Side-chain substitutions in a nanobody directed at a Streptomyces M23 peptidase

The site examined on this peptidase M23, from an unclassified Streptomyces, posed a problem of mixed chemistry. Its strands and loops placed aliphatic and aromatic side chains among charged groups and exposed backbone. A binder had to cover the nonpolar surface without crowding it, and without stripping water from polar groups that it could not partner.

Target sequence: MNRLMRHSVTALAAAAFAVGGLAGTAQAAPAAPSGGDPTLTDVYIWATGVNLRQHPTRNSNVLAVRSTYWLDAVCQKRGEYVHDPAVGGNSWWTAVQEFSGSDIAWVNNLYLRGGEKIAGVPDC

Starting nanobody (VHH) sequence: QLQLVESGGGLVQAGGSLRLSCTASGSTILEGWFRQGPGKEREFVAYIVVNSGTTYYADSVKGRFTISRDNAKNTLYLQMNSLKSEDTAVYYCAALRDNTYTSLVWGKGTRVTVSS

Predicted structure:
């Protein structure tokens, strides 16, 4: 199955529970797309304009920009502490796989659903 | 500078088995296999997280392929069983280095041809 179709369809079809990162009791989170790799942990970018970076630091190239978007997560590690006045701070970064699967990118966990450190994603 | 050297590709009949190897010249935190079939884009096959041993597989190979590594030899393996014609591809070893500025490093690939 085309990994692009998995990610794109979900981003278009679901009303993301992206606002605020508050206790999400008001509306159900969108379901992860079907047809993805069931052994990779699906993670969700809840925010808009999130940079997918070459390294776990903002001092590295931006490989892609994604908004309200599902990704495959491979492992997580500490990197640069990121503080966003609107959201909070986080030093954990997750290595994620783009659709097509040709490279790894890094996303700060601040912009992923799942708290400071994401359950079900192994340490690198 | 990390270098990855694959070996073990070849011609095999459908239903057969083949084992690929990849030797890494340095420390890694994630290792994996990708493949590119004729006229197709490169696709994910399998990953192993070096420290935890956690493995991941693409749906198309799950149950047939096994990724593993020998830590003493710094060598990654892909055991491919029940091979099908659609498994015909160039197989690439890939790895993330164990350092702060980590991106995937790629081997040159090894060709696998599955004949009917």
């Amino acid at each position: 199955m085309n990994r692009l179709m998995r990610h794109s369809v979900t981003a278009l079809a679901a009303a993301a529970f992206a606002v605020g990162g508050l206790a999400g009791t008001a509306q159900a989170a969108p379901a992860a797309p079907s047809g993805g790799d069931p052994t990779l942990t699906d993670v969700y970018i809840w925010a808009t304009g999130v940079n997918l970076r070459q390294h776990p630091t903002r001092n590295s190239n931006v490989l892609a920009v994604r908004s309200t978007y599902w990704l495959d997560a491979v492992c997580q590690k500490r990197g640069e502490y990121v503080h966003d006045p609107a959201v909070g701070g986080n030093s954990w970064w997750t290595a994620v796989q783009e659709f097509s699967g040709s490279d790894i990118a890094w996303v700060n966990n601040l912009y992923l659903r799942g708290g400071e450190k994401i359950a079900g994603v192994p340490d690198c | 500078q990390l270098q990855l050297v694959e070996s073990g590709g070849g011609l095999v009949q459908a239903g057969g088995s083949l084992r690929l190897s990849c030797t890494a010249s340095g420390s890694t935190i994630l290792e994996g296999w990708f493949r590119q079939g004729p006229g197709k884009e490169r696709e994910f096959v399998a990953y192993i997280v070096v420290n935890s041993g956690t493995t991941y597989y693409a749906d198309s190979v799950k149950g047939r392929f096994t990724i593993s590594r020998d830590n003493a030899k710094n060598t990654l393996y892909l055991q491919m069983n029940s091979l099908k014609s659609e498994d015909t591809a160039v197989y690439y070893c890939a790895a993330l280095r164990d350092n702060t500025y980590t991106s995937l490093v790629w081997g040159k690939g090894t060709r696998v041809t599955v004949s009917s």

Nothing was measured in the laboratory: every structure was predicted, and every effect was judged from the computed interface. Each mutant was made from the current lead, the best design up to that point, and compared with it. Residues are numbered sequentially along each chain, not by an antibody scheme, and belong to the binder unless assigned to the target.

1. Val49Phe put an aromatic ring in place of a small branched side chain that rested against target Cys124. Computed binding went down. The mutant could not be placed on the target with confidence, so the cause had to be inferred: the ring was probably too bulky for the space.

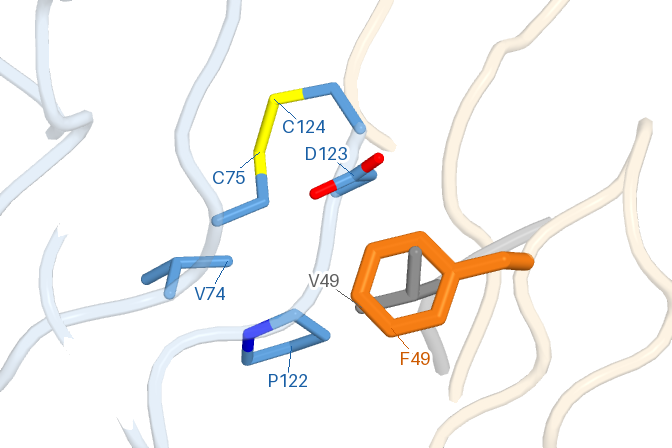
Val49Phe beside target Val74, Cys75, Pro122 and Cys124, with the old side chain gray, the new one orange and target residues blue. These views use one predicted model apiece and draw its polar contacts as dashes; the description keeps to bonds found in a majority of the models.

2. Asn51Pro and Thr102Asn were made together. Asn51 had lain against target Cys124 and hydrogen-bonded to its backbone, while the backbone of Thr102 bonded to target Trp106. The pair came out behind in the prediction, with no reliable binding geometry. Proline lacks the amide side chain of asparagine, but either substitution could have been responsible.

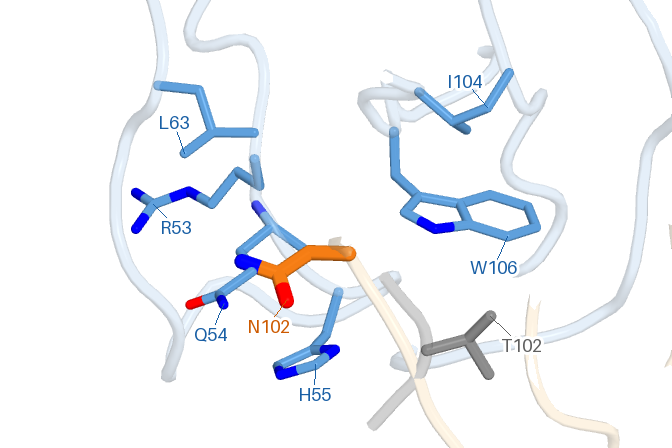
Thr102Asn, overlaid on the earlier design's pose, near target His55, Ile104 and Trp106.

3. Val49Tyr exchanged the valine that touched target Cys124 for a phenolic side chain. Predicted binding fell, and the position of the nanobody became uncertain. Since phenylalanine had behaved alike, ring size seemed a likelier cause than the hydroxyl group.

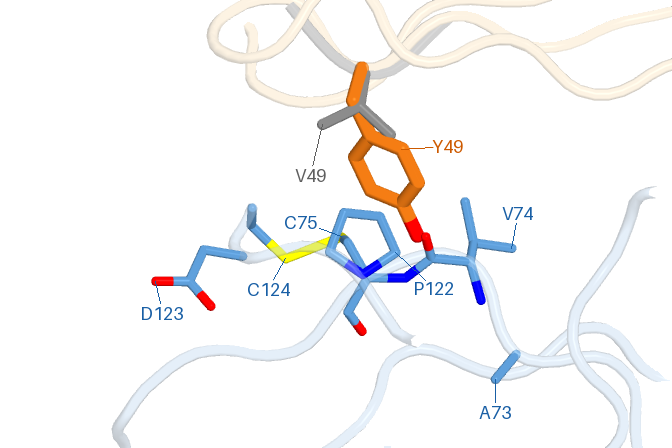
Val49Tyr, overlaid on the earlier design's pose, near target Val74, Cys75, Pro122 and Cys124.

4. Thr54Asn replaced a threonine that only grazed target Pro122. The mutant fell behind the starting design in the prediction and gave no dependable contacts. Trading a methyl-bearing side chain for an amide may have made a poorer neighbour for the nonpolar proline ring.

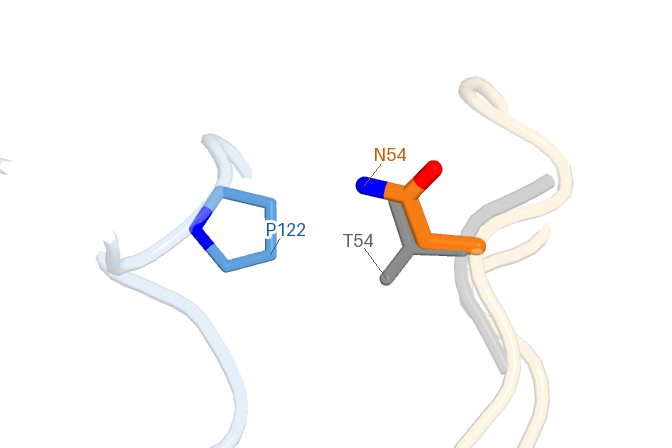
Thr54Asn, overlaid on the earlier design's pose, beside target Pro122.

5. Thr100Asp introduced a negative charge where threonine had brushed target His55 and Pro56. Computed binding declined, and no well-defined complex emerged. A carboxylate is costly to dehydrate and may have found no compensating partner here.

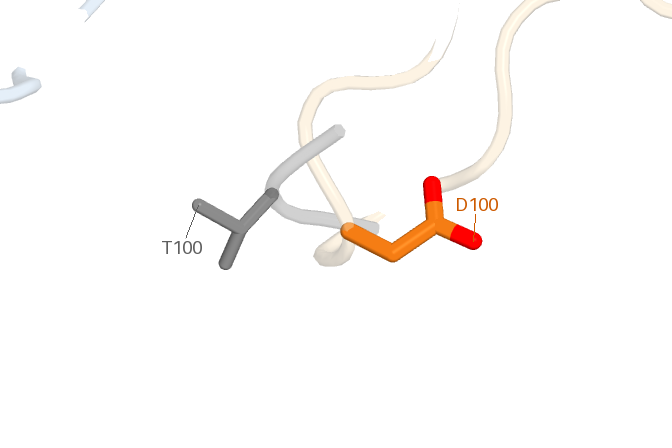
Thr100Asp, with no target residue near enough to be drawn.

6. Asn99Ser shortened a polar residue in marginal contact with target Lys77. Computed binding went up sharply, and this mutant became the current lead. Serine itself still scarcely reached the lysine, but Tyr47, Val49 and Leu96 gained packing against target Gln97, Cys75 and Trp106, respectively. The benefit therefore appeared indirect, perhaps because the smaller residue let its loop settle more closely on the target.

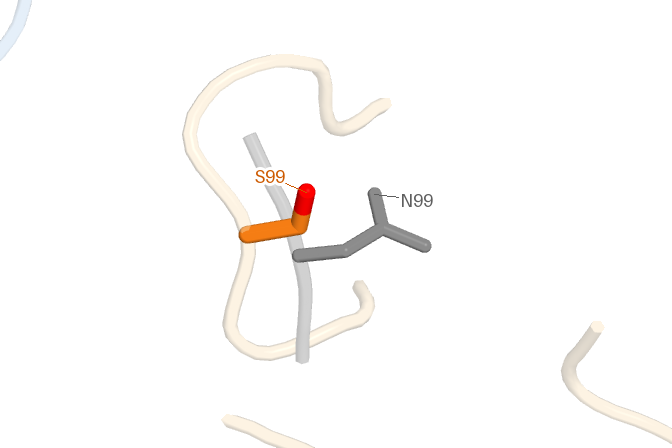
Asn99Ser, with no target residue within drawing distance.

7. Ser103Asn, made with Ser99 in place, enlarged a residue lying against target Gln54. It came out far behind in the prediction, without a trustworthy arrangement of the two chains. The amide may have needed more room than this part of the loop allowed.

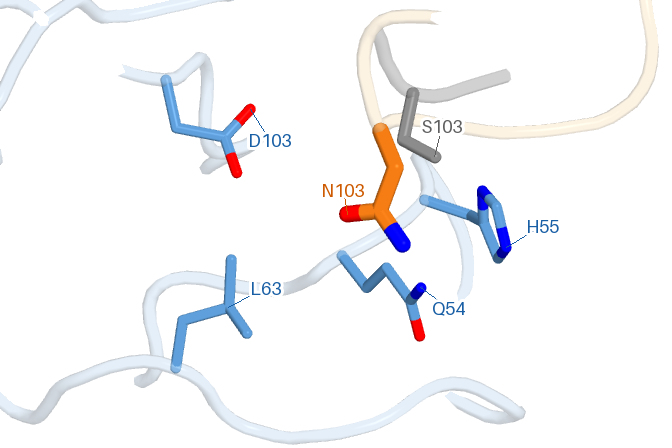
Ser103Asn, overlaid on the earlier design's pose, near target Gln54, His55, Leu63 and Asp103.

8. Ile29Phe altered a side chain that touched target Lys77 and Cys124. Modelled binding dropped steeply, and the new contacts could not be assigned with confidence. Both residues are hydrophobic, which suggested that the size or flatness of the ring was at fault.

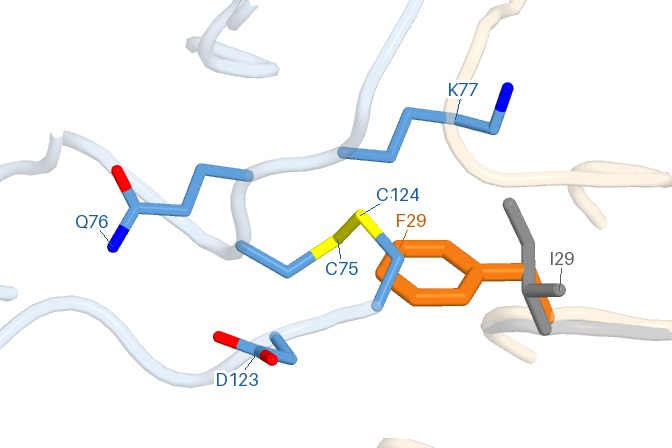
Ile29Phe, overlaid on the earlier design's pose, near target Cys75, Lys77 and Cys124.

9. Asn51Phe removed the amide that met target Cys124 and hydrogen-bonded to its backbone. The prediction put this mutant far behind the current lead and left its placement unresolved. Phenylalanine, like the proline tried earlier, could not supply that side-chain bond, although its bulk may also have mattered.

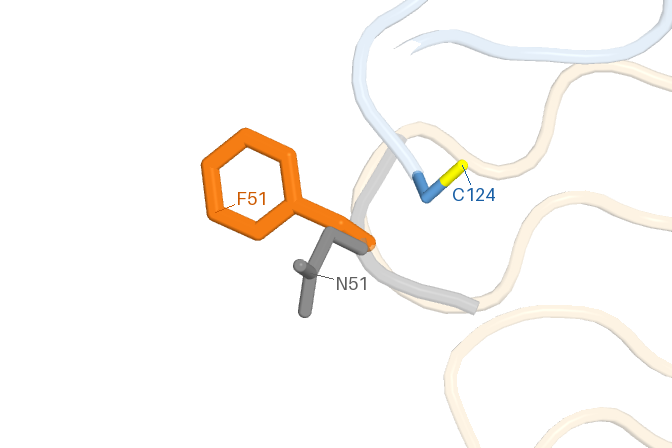
Asn51Phe beside target Cys124.

10. Tyr101Asn replaced a residue that lay against target His55 and Thr57 and hydrogen-bonded to target Asn59. Computed binding went down markedly. Asparagine kept only the histidine contact. Elsewhere, Tyr47 and Ser103 lost packing on target Gln97 and Gln54, though Lys62 gained a salt bridge to target Asp37. The shorter side chain apparently could not span this target loop as tyrosine had.

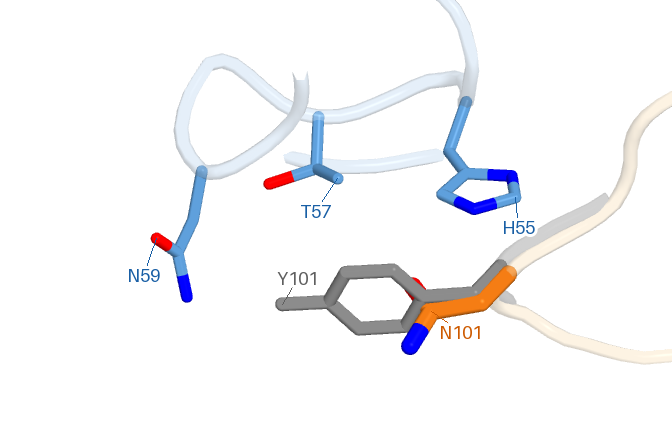
Tyr101Asn with target His55, Thr57 and Asn59.

11. Leu30Ile moved the branch point of a side chain resting on target Val74. A large fall in predicted binding followed, and no reliable complex was obtained. As the two residues are isomers, shape was the likely cause, with branching next to the backbone perhaps constraining the loop.

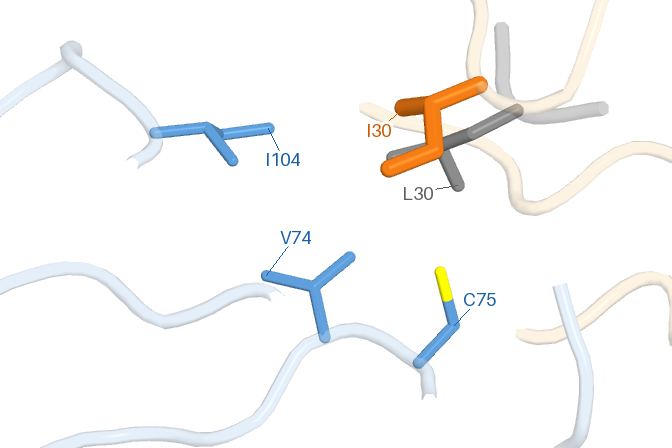
Leu30Ile with target Val74, Cys75 and Ile104.

12. Leu30Ile was next combined with Ser103Thr, at positions that had touched target Val74 and Gln54, respectively. This mutant also came out far behind in the prediction. Ile30 reached target Val74 and Cys75, whereas Thr103 merely skimmed target His55. Despite gains such as Ile29 meeting target Trp106, Phe44 and Thr54 lost their packing on target Gln97 and Pro122, and Tyr57 lost its backbone bond to target Thr39. The interface seemed to have shifted, and because Leu30Ile was unfavorable alone, the effect of Ser103Thr remained unknown.

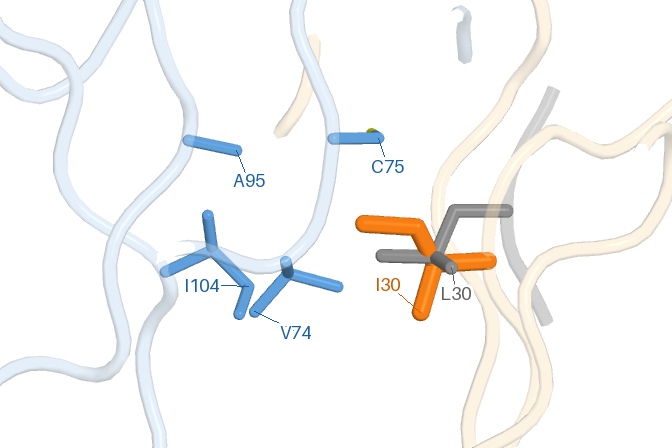
Leu30Ile with target Val74, Cys75, Ala95 and Ile104.

13. Val49Ile and Thr54Ile were introduced together. In the current lead, Val49 touched target Cys75 and Cys124, and Thr54 touched target Pro122. The double mutant came out ahead in the prediction, and both substitutions were carried forward. Ile49 now lay against target Pro122 and Cys124, and Ile54 shared the proline, while Lys62 parted from target Thr39. A modest increase in aliphatic surface probably covered the proline better, though neither substitution could be credited separately.

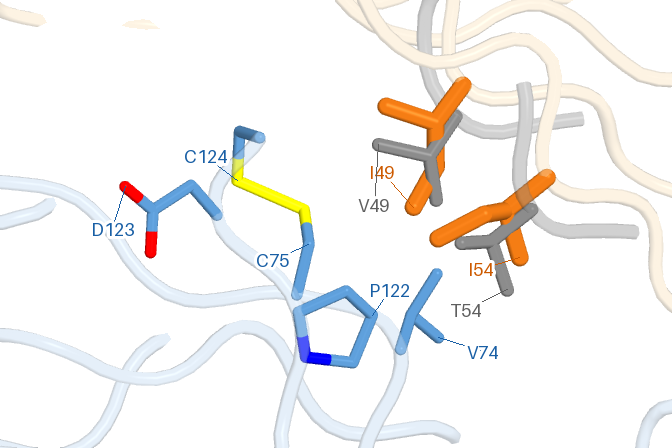
Val49Ile and Thr54Ile with target Val74, Cys75, Pro122 and Cys124.

14. Thr100Leu lengthened a residue that made only glancing contact with target Pro56 and Lys77. Computed binding went up, making this mutant the current lead. Leucine reached target Gly79 and Thr102 gained packing on target Pro56, although Ser103 no longer lay against target Gln54. Glycine leaves its backbone accessible, and a longer nonpolar side chain could plausibly cover it in a way that threonine or aspartate could not.

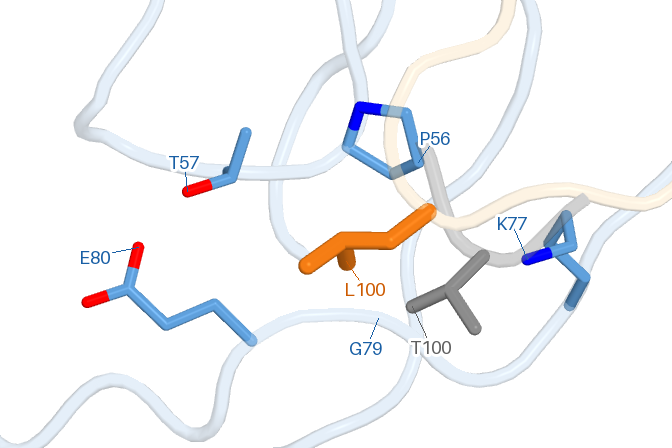
Thr100Leu with target Pro56, Lys77, Gly79 and Glu80.

15. Ile49Phe was paired with Thr102Ser. Ile49 had touched target Pro122 and Cys124, while Thr102 packed against target Pro56 and Trp106 and made backbone hydrogen bonds to target His55 and Trp106. Predicted binding decreased greatly. Ser102 retained the bonds but not the packing. Phe49 added target Cys75 to its contacts, yet Ile29, Leu30 and Phe34 separated from target Lys77, Val74 and Ser102. The ring may have wedged its neighbours away, consistent with the earlier aromatic mutants, but the missing threonine methyl could also have contributed.

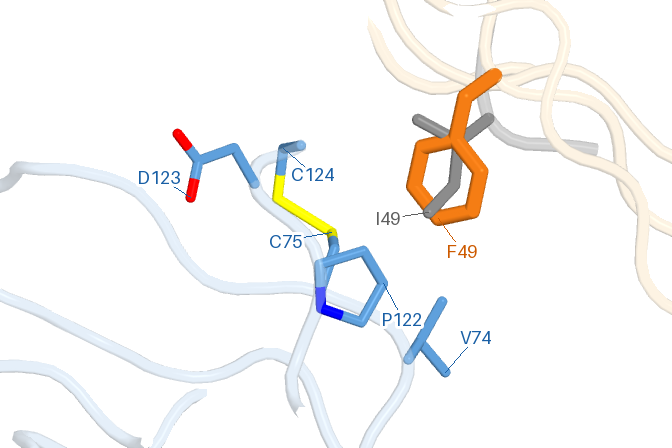
Ile49Phe with target Val74, Cys75, Pro122 and Cys124.

16. Leu100Pro replaced the leucine that covered target Gly79. In the prediction it trailed the current lead by a wide margin. Proline only brushed target His55, Pro56 and Lys77, and the framework contacts rearranged: Phe34 moved from target Ser102 to Gly101, Phe44 left target Gln97, and new hydrogen bonds formed to target Ser100 and Gly101. Proline probably both lacked the reach of leucine and restricted the loop backbone.

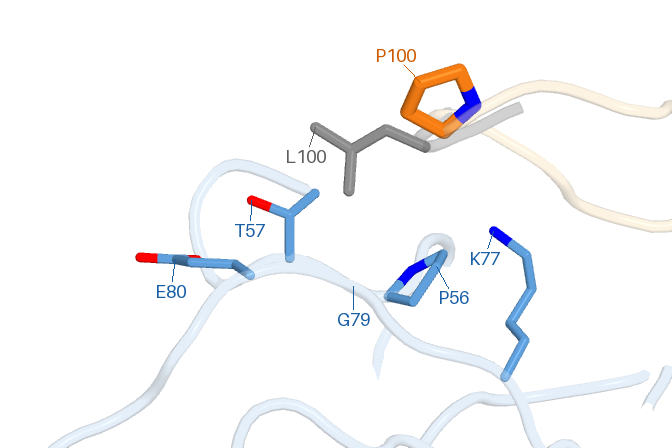
Leu100Pro with target Pro56, Lys77, Gly79 and Glu80.

17. Tyr56Ile and Tyr101Ser exchanged two aromatic residues at once. Tyr56 had lain against target Thr39, Leu40, Val74 and Pro122 and bonded to the valine backbone, while Tyr101 engaged target His55, Thr57 and Asn59. Computed binding went down substantially. Ile56 kept only target Thr39 and Leu40, Ser101 met target Trp106 instead of its former partners, and Ile29 lost target Lys77 and Cys124. Both replacements seemed too short, although their shares of the loss could not be separated.

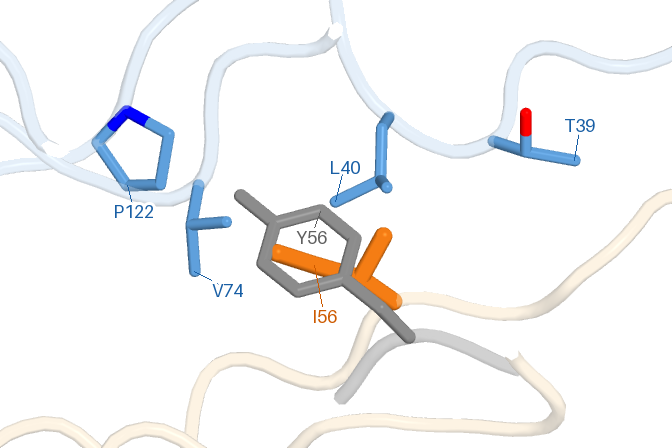
Tyr56Ile with target Thr39, Leu40, Val74 and Pro122.

18. Leu104Ser placed a small polar residue where leucine had rested on target Ile104. The mutant finished far behind in the prediction. Serine hardly reached target Asp103 and Ile104. Although Leu30 picked up contact with that isoleucine, Leu96, Leu100 and Tyr101 lost packing on target Trp106, Gly79 and Thr57. The nonpolar contact made by Leu104 may thus have anchored much of the loop.

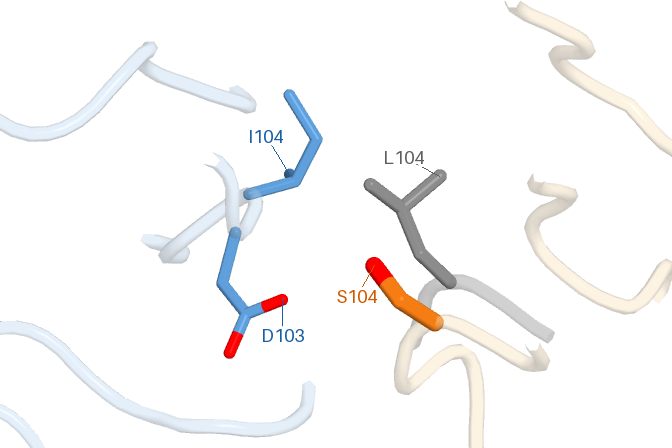
Leu104Ser with target Asp103 and Ile104.

19. Tyr56Val was made with Thr102Gln. The tyrosine had spanned target Thr39, Leu40, Val74 and Pro122, and the threonine had engaged target His55, Pro56 and Trp106. Modelled binding fell heavily, leaving no credible geometry from which to read contacts. Valine was plausibly too short and glutamine too long, but neither was tested alone.

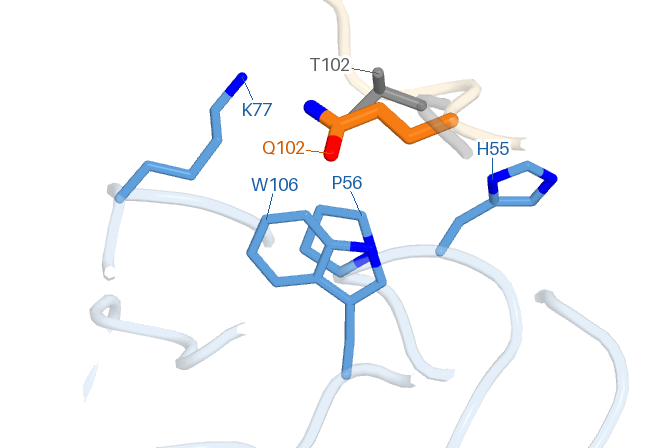
Thr102Gln with target His55, Pro56, Lys77 and Trp106.

The best design overall was mutant 14, which carried Val49Ile, Thr54Ile, Asn99Ser and Thr100Leu. Its computed binding was far above that of the starting nanobody, and its interface was predicted with confidence.

Final sequence: QLQLVESGGGLVQAGGSLRLSCTASGSTILEGWFRQGPGKEREFVAYIIVNSGITYYADSVKGRFTISRDNAKNTLYLQMNSLKSEDTAVYYCAALRDSLYTSLVWGKGTRVTVSS

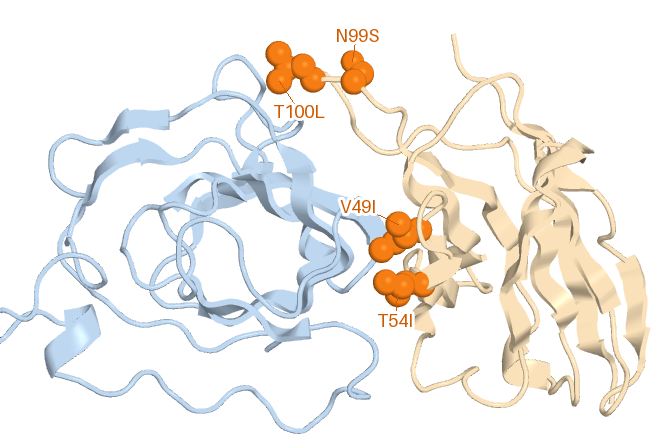
The whole final complex, with the target pale blue, the binder pale orange and the side chains that differ from the start as orange spheres.

Taken together, the predictions favored closely fitted aliphatic side chains around target Val74, Pro122 and Cys124: isoleucine at binder positions 29, 49 and 54, and leucine at 30. They also favored tyrosine at 101 and 56, where it combined broad packing with a hydrogen bond, although the evidence for 56 came only from double mutants. Asparagine was preferred at 51, even though its early bond to target Cys124 was not among the final contacts. Phe34, Arg42, Phe44 and Tyr47 engaged the region of target Gln97, Gly101 and Ser102, and Lys62 paired with target Asp37 despite the nearby like charge of binder Asp59, but these positions were never varied.

In the binder's third hypervariable loop, the predictions favored a small serine at 99 and 103, leucine at 100 to reach target Gly79, and leucine at 104 to cover target Ile104. Threonine at 102, varied only in double mutants, fitted against target Pro56 and Trp106. The changes to avoid, by the same computed standard, were aromatic rings at 29, 49 or 51, isoleucine at 30, asparagine at 54 or 103, aspartate or proline at 100, and short polar replacements for Tyr101 or Leu104.